# A minibinder for an isochorismatase-like protein

The target was an isochorismatase-like domain-containing protein, possibly just one domain of it.

Target sequence: MLMRSDHSTLLLIDIQEKLIPAIAHGQDVVSQCVTLGTIAALLNVPVLATEQMPEKLGFNLKAVKELCHSTLTKHHFDACSDGLVEALPEGRPHIVIAGCETHVCVMQTALSLIDAGYSLWVVADATGSRKEFDRDVALDRLREGGAQIVTVEMVAFEWLRHCKKTAFKDLQRLIK

Starting minibinder, 64 residues: MPSFNNIEEMVEYLKSLSKEELEETAKRRLEIHSSFPKKANLQFFFGGVPISKEEFEEIVKKLQ

A model of the two together, with the target as the first chain:
Amino acid sequence: MLMRSDHSTLLLIDIQEKLIPAIAHGQDVVSQCVTLGTIAALLNVPVLATEQMPEKLGFNLKAVKELCHSTLTKHHFDACSDGLVEALPEGRPHIVIAGCETHVCVMQTALSLIDAGYSLWVVADATGSRKEFDRDVALDRLREGGAQIVTVEMVAFEWLRHCKKTAFKDLQRLIK
Amino acid sequence: MPSFNNIEEMVEYLKSLSKEELEETAKRRLEIHSSFPKKANLQFFFGGVPISKEEFEEIVKKLQ
């Protein structure tokens, strides 16, 4: 099934000041999350971010904070244990998830959202872990668990659907 | 997409918009905000500025 922009929420997990320096290729992950958030803004897709224990890990990076419509503070790795399902925009069964860590908060949250009946897309090139191997194993587990594994470019074009939309040229500049 | 350092910059941005631009910006923003439920640990933003649904609505109303 293809994702639809009018059915989607973009979920950016824990892109936090004190976490990102520990993430393998962390700045690339941040850059891709910013690209996703910018595409979501162009296409009017809600963006919800999470913050794990901001008193310890800091706030989300400024570049992410500027793109989110709302932020959920959590203390469980699985954001659904801190009320994520109740915090999601209504009438939007498609979840596009990115962020850190792929094998911890991203994986646990995505699997819980699948159990809650959401359709899940995990944006592989916008996820990260301290070790690349943990990320890779988590992506395999997520696929077996019913998530669709995608790239930022795949998200951009699935949301766009039509090359004649006014947003098309702006979107192409973001993903080049 | 605009970003702001504080609420004053956000208000100045909204003031700078034409009537049509302000109506469209407000419509798009309020559609998204209204889809989110009320929740204590959920904070809302516009361009990086923390602002509630009600605060944003009030500002737009005063500018119309």

The site centered on target strand S70 to T73, which paired with a binder strand. Beside it, target P46, L48, L72, A87 and P89 formed a nonpolar patch under binder F36 and L42, while a nearby target helix presented the charged K62, K65 and E66.

All structures and effects here were computed from predicted interfaces, not measured. Each variant was compared with the template, the best design up to that point.

## K to P at position 39

Proline at position 39 was predicted to diminish binding. Binder K39 had rested against target G83 and A87, and the variant could not be placed reliably. Proline may have restricted this particular loop unfavorably.

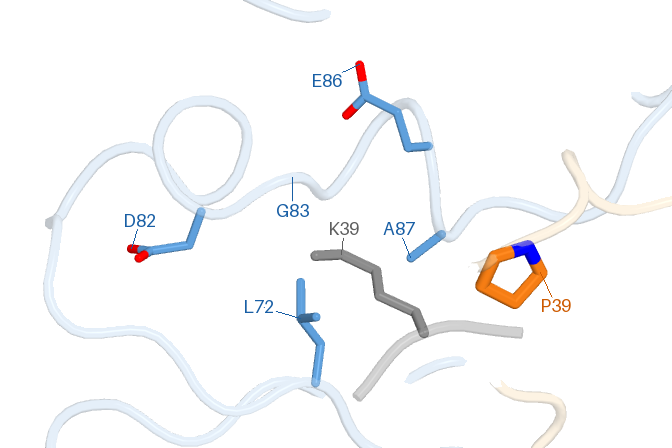
K to P at position 39, overlaid on the template's pose, with the old side chain gray, the new one orange and target residues, including G83 and A87, blue. These views use one predicted model apiece and draw its polar contacts as dashes; only those that persist from model to model count as bonds in the text.

## F to L at position 36

With leucine at position 36, predicted affinity fell sharply. Binder F36 had spanned target P46, L48, H69, S70 and P89, whereas the variant had no dependable pose. The smaller side chain probably could not cover this broad surface.

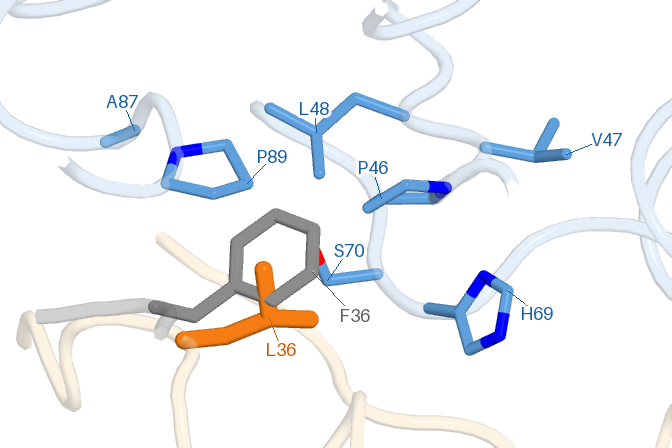
F to L at position 36, near target P46, L48, H69 and P89.

## I to V at position 32, Q to E at position 43

This pair came out ahead in the prediction and became the template. Binder V32 kept isoleucine's contacts with target N44, P46 and H69. Binder E43 retained backbone pairing with target T71 and added a backbone hydrogen bond to S70. Neither mutation was tested alone.

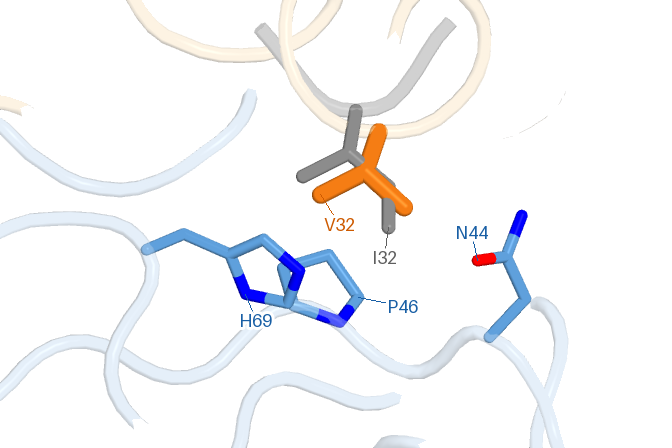
I to V at position 32, beside target N44, P46 and H69.

## K to D at position 39

Aspartate at position 39 was predicted to boost binding greatly and was carried forward. It gave up lysine's packing against target G83 and A87 without finding a stable partner. However, binder P37 gained target L88 and E90, and binder A40 reached target A87. Although some hydrogen bonds along the strand were lost, the loop may have settled better.

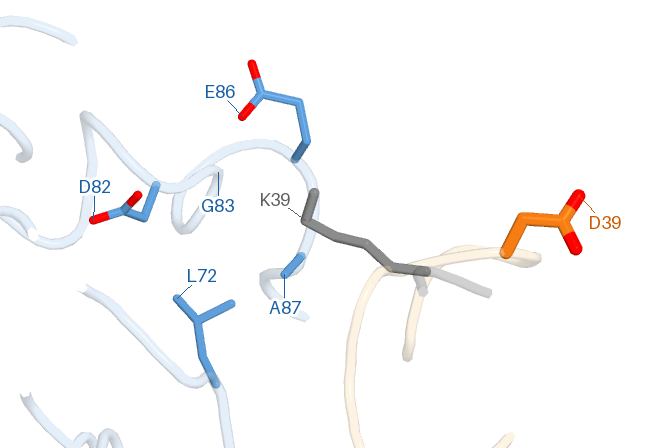
K to D at position 39, near target G83, E86 and A87.

## F to L at position 44, F to Y at position 45

Together, these mutations were expected to reduce affinity substantially. Binder L44 only grazed target S70, where phenylalanine had packed. Binder Y45 kept the backbone bond to target H69 but shifted its packing from K65 to H69 and S70. Binder E43 lost its pairing with target T71, suggesting a disturbed strand.

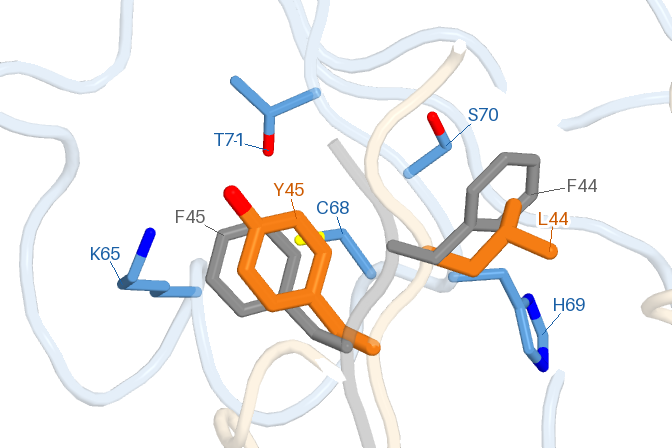
F to L at position 44 and F to Y at position 45, near target K65, H69 and S70.

## V to I at position 32, D to P at position 39

This combination fell far behind in the prediction. Binder V32 had contacted target N44, P46 and H69, while binder D39 had no lasting partner. With no trustworthy pose for the variant, contacts could not explain the loss.

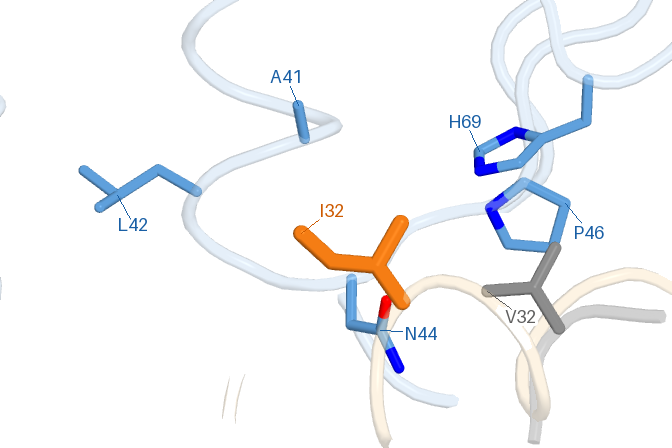
V to I at position 32, overlaid on the template's pose near target N44, P46 and H69.

## H to Y at position 33, P to G at position 37, D to P at position 39

The triple mutation was predicted to improve binding and became the template. Binder G37 traded proline's packing for a backbone hydrogen bond with target A87. At previously unengaged positions, binder P39 lay against target E86 and A87, and binder Y33 brushed target H69. Binder N41 gained hydrogen bonds to target T73, though binder R28 lost contacts. Flexible glycine may have let the loop accommodate P39, which had fared poorly alongside P37, but no variant isolated that effect.

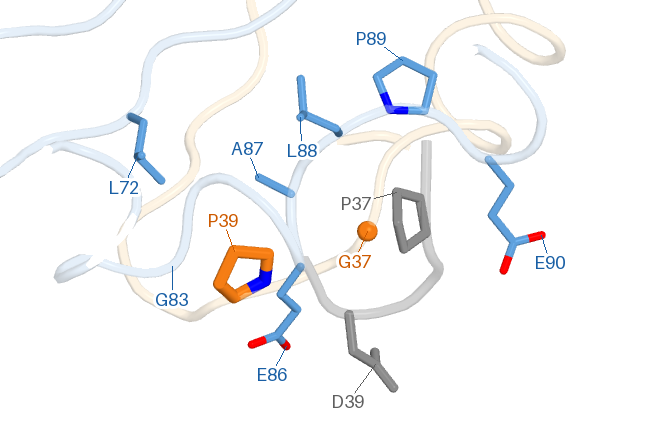
P to G at position 37 and D to P at position 39, near target E86 and A87.

## V to S at position 32, P to K at position 39

These substitutions were predicted to impair binding. Binder S32 only skimmed target H69, where valine had packed, and binder K39 kept target A87 but lost E86. Looser packing at either position could have been responsible.

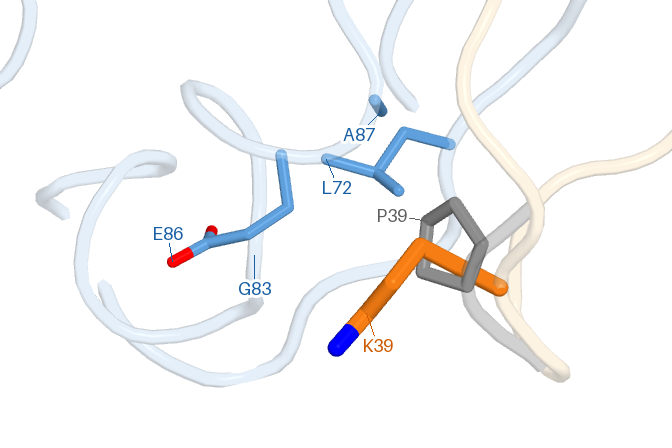
P to K at position 39, beside target E86 and A87.

## G to A at position 47

Alanine at position 47 was expected to reduce affinity markedly. Both residues made only glancing contact with target E66, so the contacts offered no explanation. The binder loop may have needed a backbone shape that glycine adopts more easily.

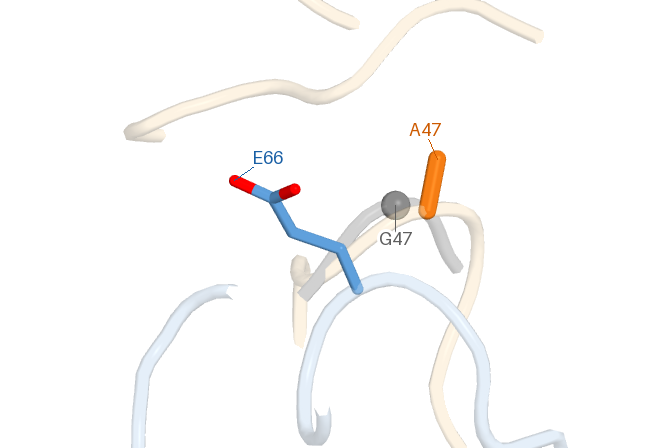
G to A at position 47, near target E66.

## R to G at position 29

Glycine at position 29 came out behind in the prediction. Binder R29 had only brushed target H69, and glycine made no stable contact. Glycine's tendency to destabilize helices may have mattered more than that small loss.

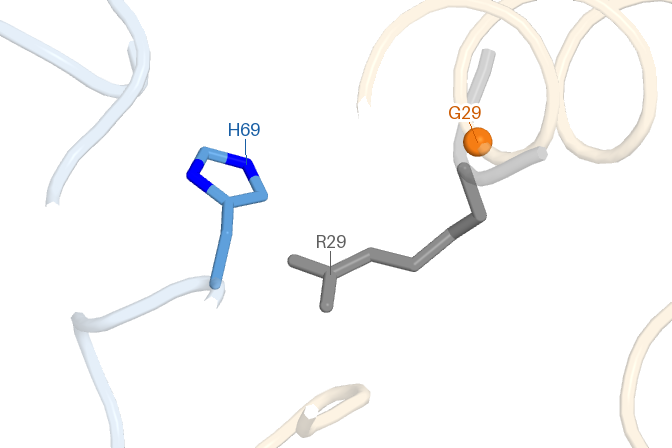
R to G at position 29, near target H69.

## F to I at position 36, N to M at position 41

Predicted binding diminished greatly with this pair, and the pose became uncertain. Binder F36 had covered the nonpolar patch, while binder N41 had hydrogen-bonded to the backbone of target T73 and D82. Isoleucine lacks the broad ring and methionine the side-chain amide, so either could have contributed.

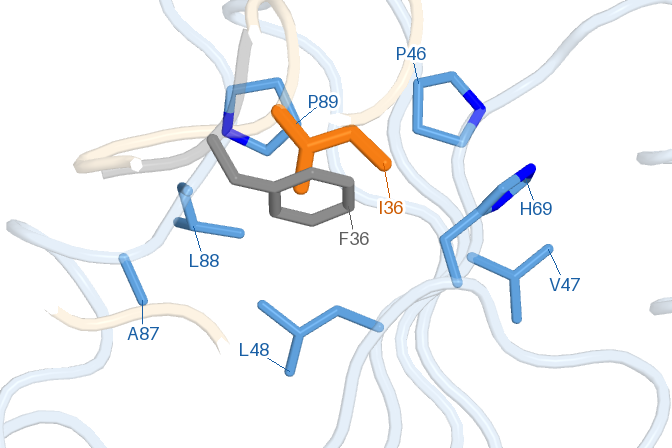
F to I at position 36, overlaid on the template's pose near target P46, L48 and P89.

## F to E at position 4, N to E at position 5

Glutamates at both positions were predicted to impair binding severely. Binder F4 had grazed target K62 and binder N5 had hydrogen-bonded to it. Neither glutamate engaged that lysine despite the complementary charge, and binder S3 lost its packing against target E66.

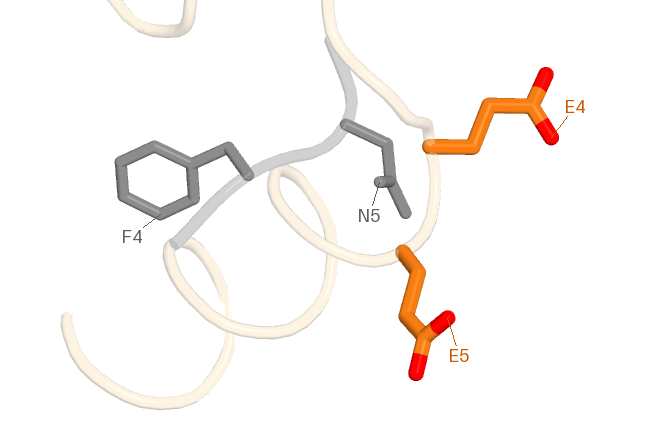
F to E at position 4 and N to E at position 5, with the template overlaid on the variant's pose.

## F to W at position 4, L to R at position 42, G to S at position 47

This variant came out far behind in the prediction, without a reliable placement. Binder L42 had nestled among target L48, S70, L72 and A87, a mostly nonpolar setting likely to disfavor arginine. Binder F4 and G47 had made only faint contacts, but replacing G47 alone had already been costly, so arginine could not take all the blame.

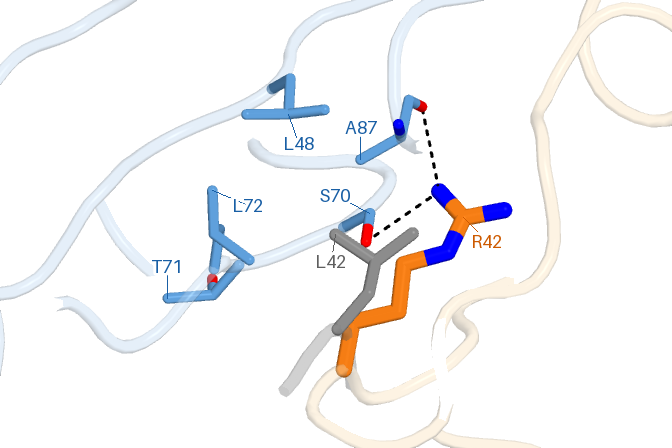
L to R at position 42, among target L48, S70, L72 and A87.

## R to L at position 28, S to F at position 35

These hydrophobic replacements were expected to reduce affinity strongly. Binder L28 lost arginine's light touch on target N44. Binder F35 packed against target P89 but lacked serine's backbone bond to E90, and binder F36 lost target S70. The added ring may have displaced its neighbor.

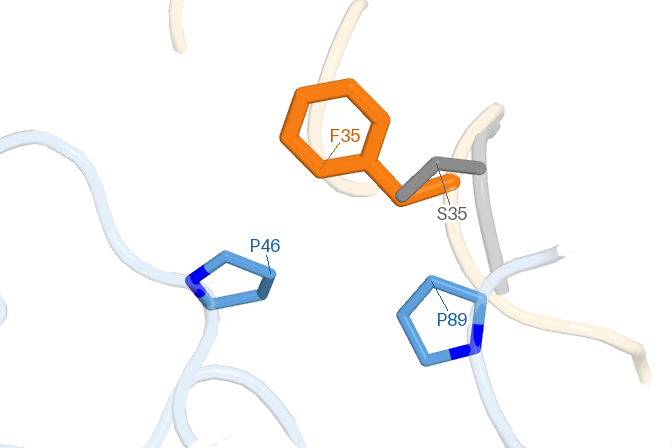
S to F at position 35, near target P46 and P89.

## F to L at position 44, F to N at position 45

This pair was expected to enhance affinity and was carried forward. Binder L44 again only grazed target H69 and S70. Binder N45 gave up much of the ring's packing but kept the backbone bond to target H69 and hydrogen-bonded to both backbone and side chain of T71. Binder E43 also gained a salt bridge with target K65. The contrast with tyrosine suggested that a small polar residue suited position 45, although the templates differed.

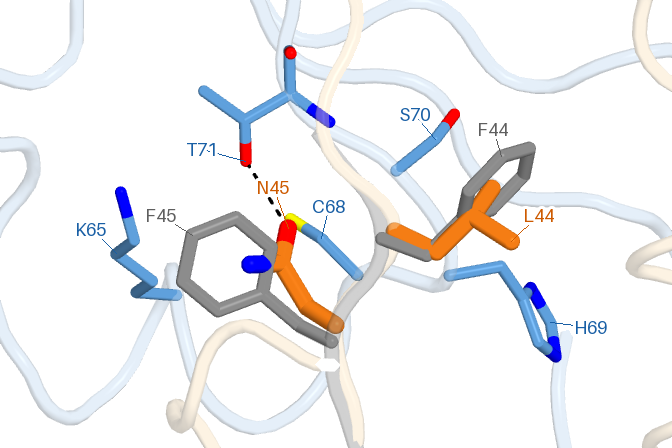
F to L at position 44 and F to N at position 45, near target K65, H69 and T71.

## G to L at position 48

Leucine at position 48 was predicted to diminish binding sharply. Binder G48 had lightly touched target K65 and E66, and the variant found no convincing pose. A bulky side chain may have crowded the target helix or strained the binder loop.

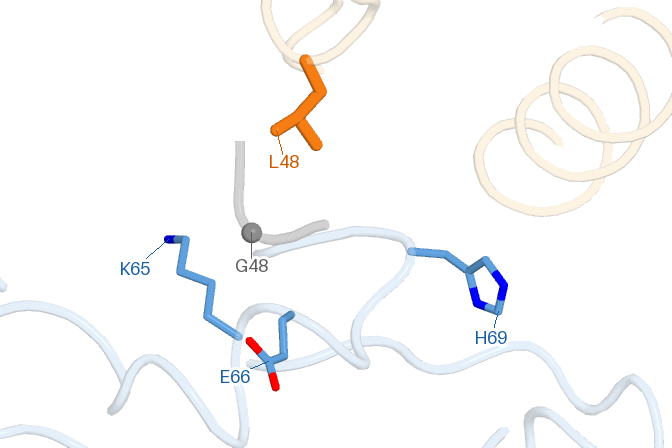
G to L at position 48, overlaid on the template's pose near target K65 and E66.

## N to R at position 5, R to H at position 28

These mutations left predicted binding essentially unchanged and were not kept. Binder R5 lost asparagine's hydrogen bond to target K62, while binder H28 packed against and hydrogen-bonded to target N44, which arginine had scarcely reached. The changes may have offset each other.

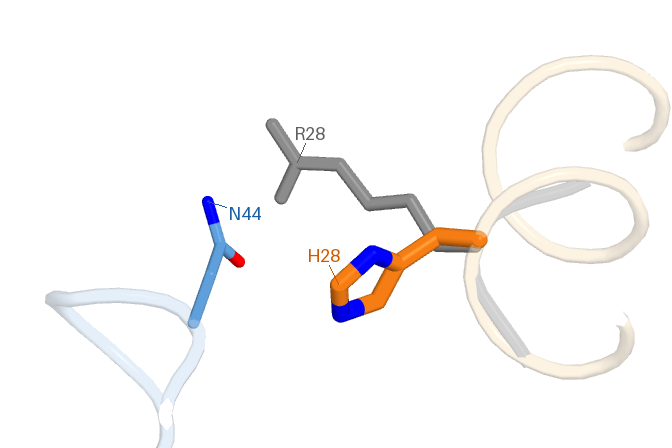
R to H at position 28, beside target N44.

## L to E at position 42

Glutamate at position 42 was predicted to impair binding greatly, leaving no credible pose. Leucine had fitted against target L48, S70, L72 and A87, where burying a charge was probably costly.

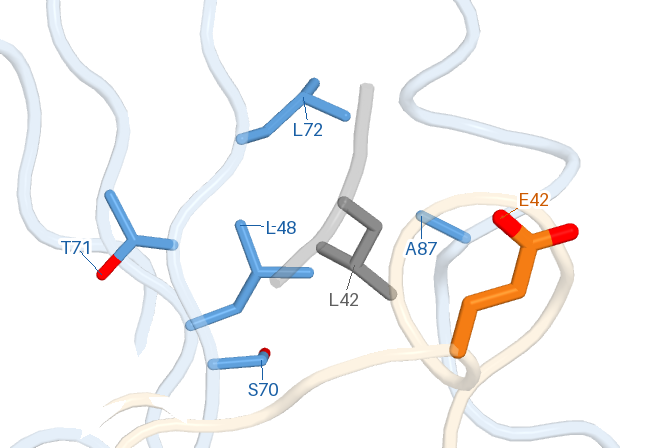
L to E at position 42, overlaid on the template's pose near target L48, L72 and A87.

## The final design

The best design came out far ahead of the start in the prediction, with a confidently modelled interface. Its new residues were V32, Y33, G37, P39, E43, L44 and N45.

Final sequence: MPSFNNIEEMVEYLKSLSKEELEETAKRRLEVYSSFGKPANLELNFGGVPISKEEFEEIVKKLQ

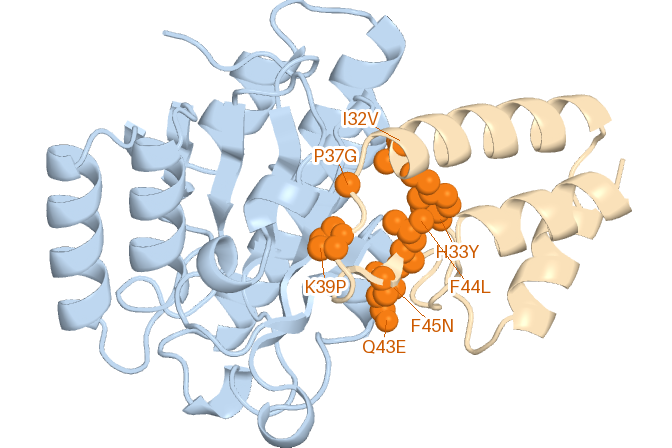
The final complex, with the target pale blue, the binder pale orange and side chains changed from the start as orange spheres.

## What this target wants from a binder

The predictions favored an aromatic F36 and an aliphatic L42 on the binder, covering the nonpolar patch around target L48. Beside them, binder N41, E43 and N45 paired with the backbone of target T73, T71 and H69. Polar side chains suited these positions: amides at 41 and 45 for hydrogen bonding, and an acid at 43 facing target K65.

In the binder loop near target A87, aspartate was favored over lysine at position 39, while proline came out ahead only alongside G37 and Y33. Elsewhere on the binder, the predictions supported keeping glycine at 47 and 48 and, less certainly, valine at 32. They disfavored charge at 42, loss of the ring at 36, glycine at helical position 29 and paired glutamates at 4 and 5.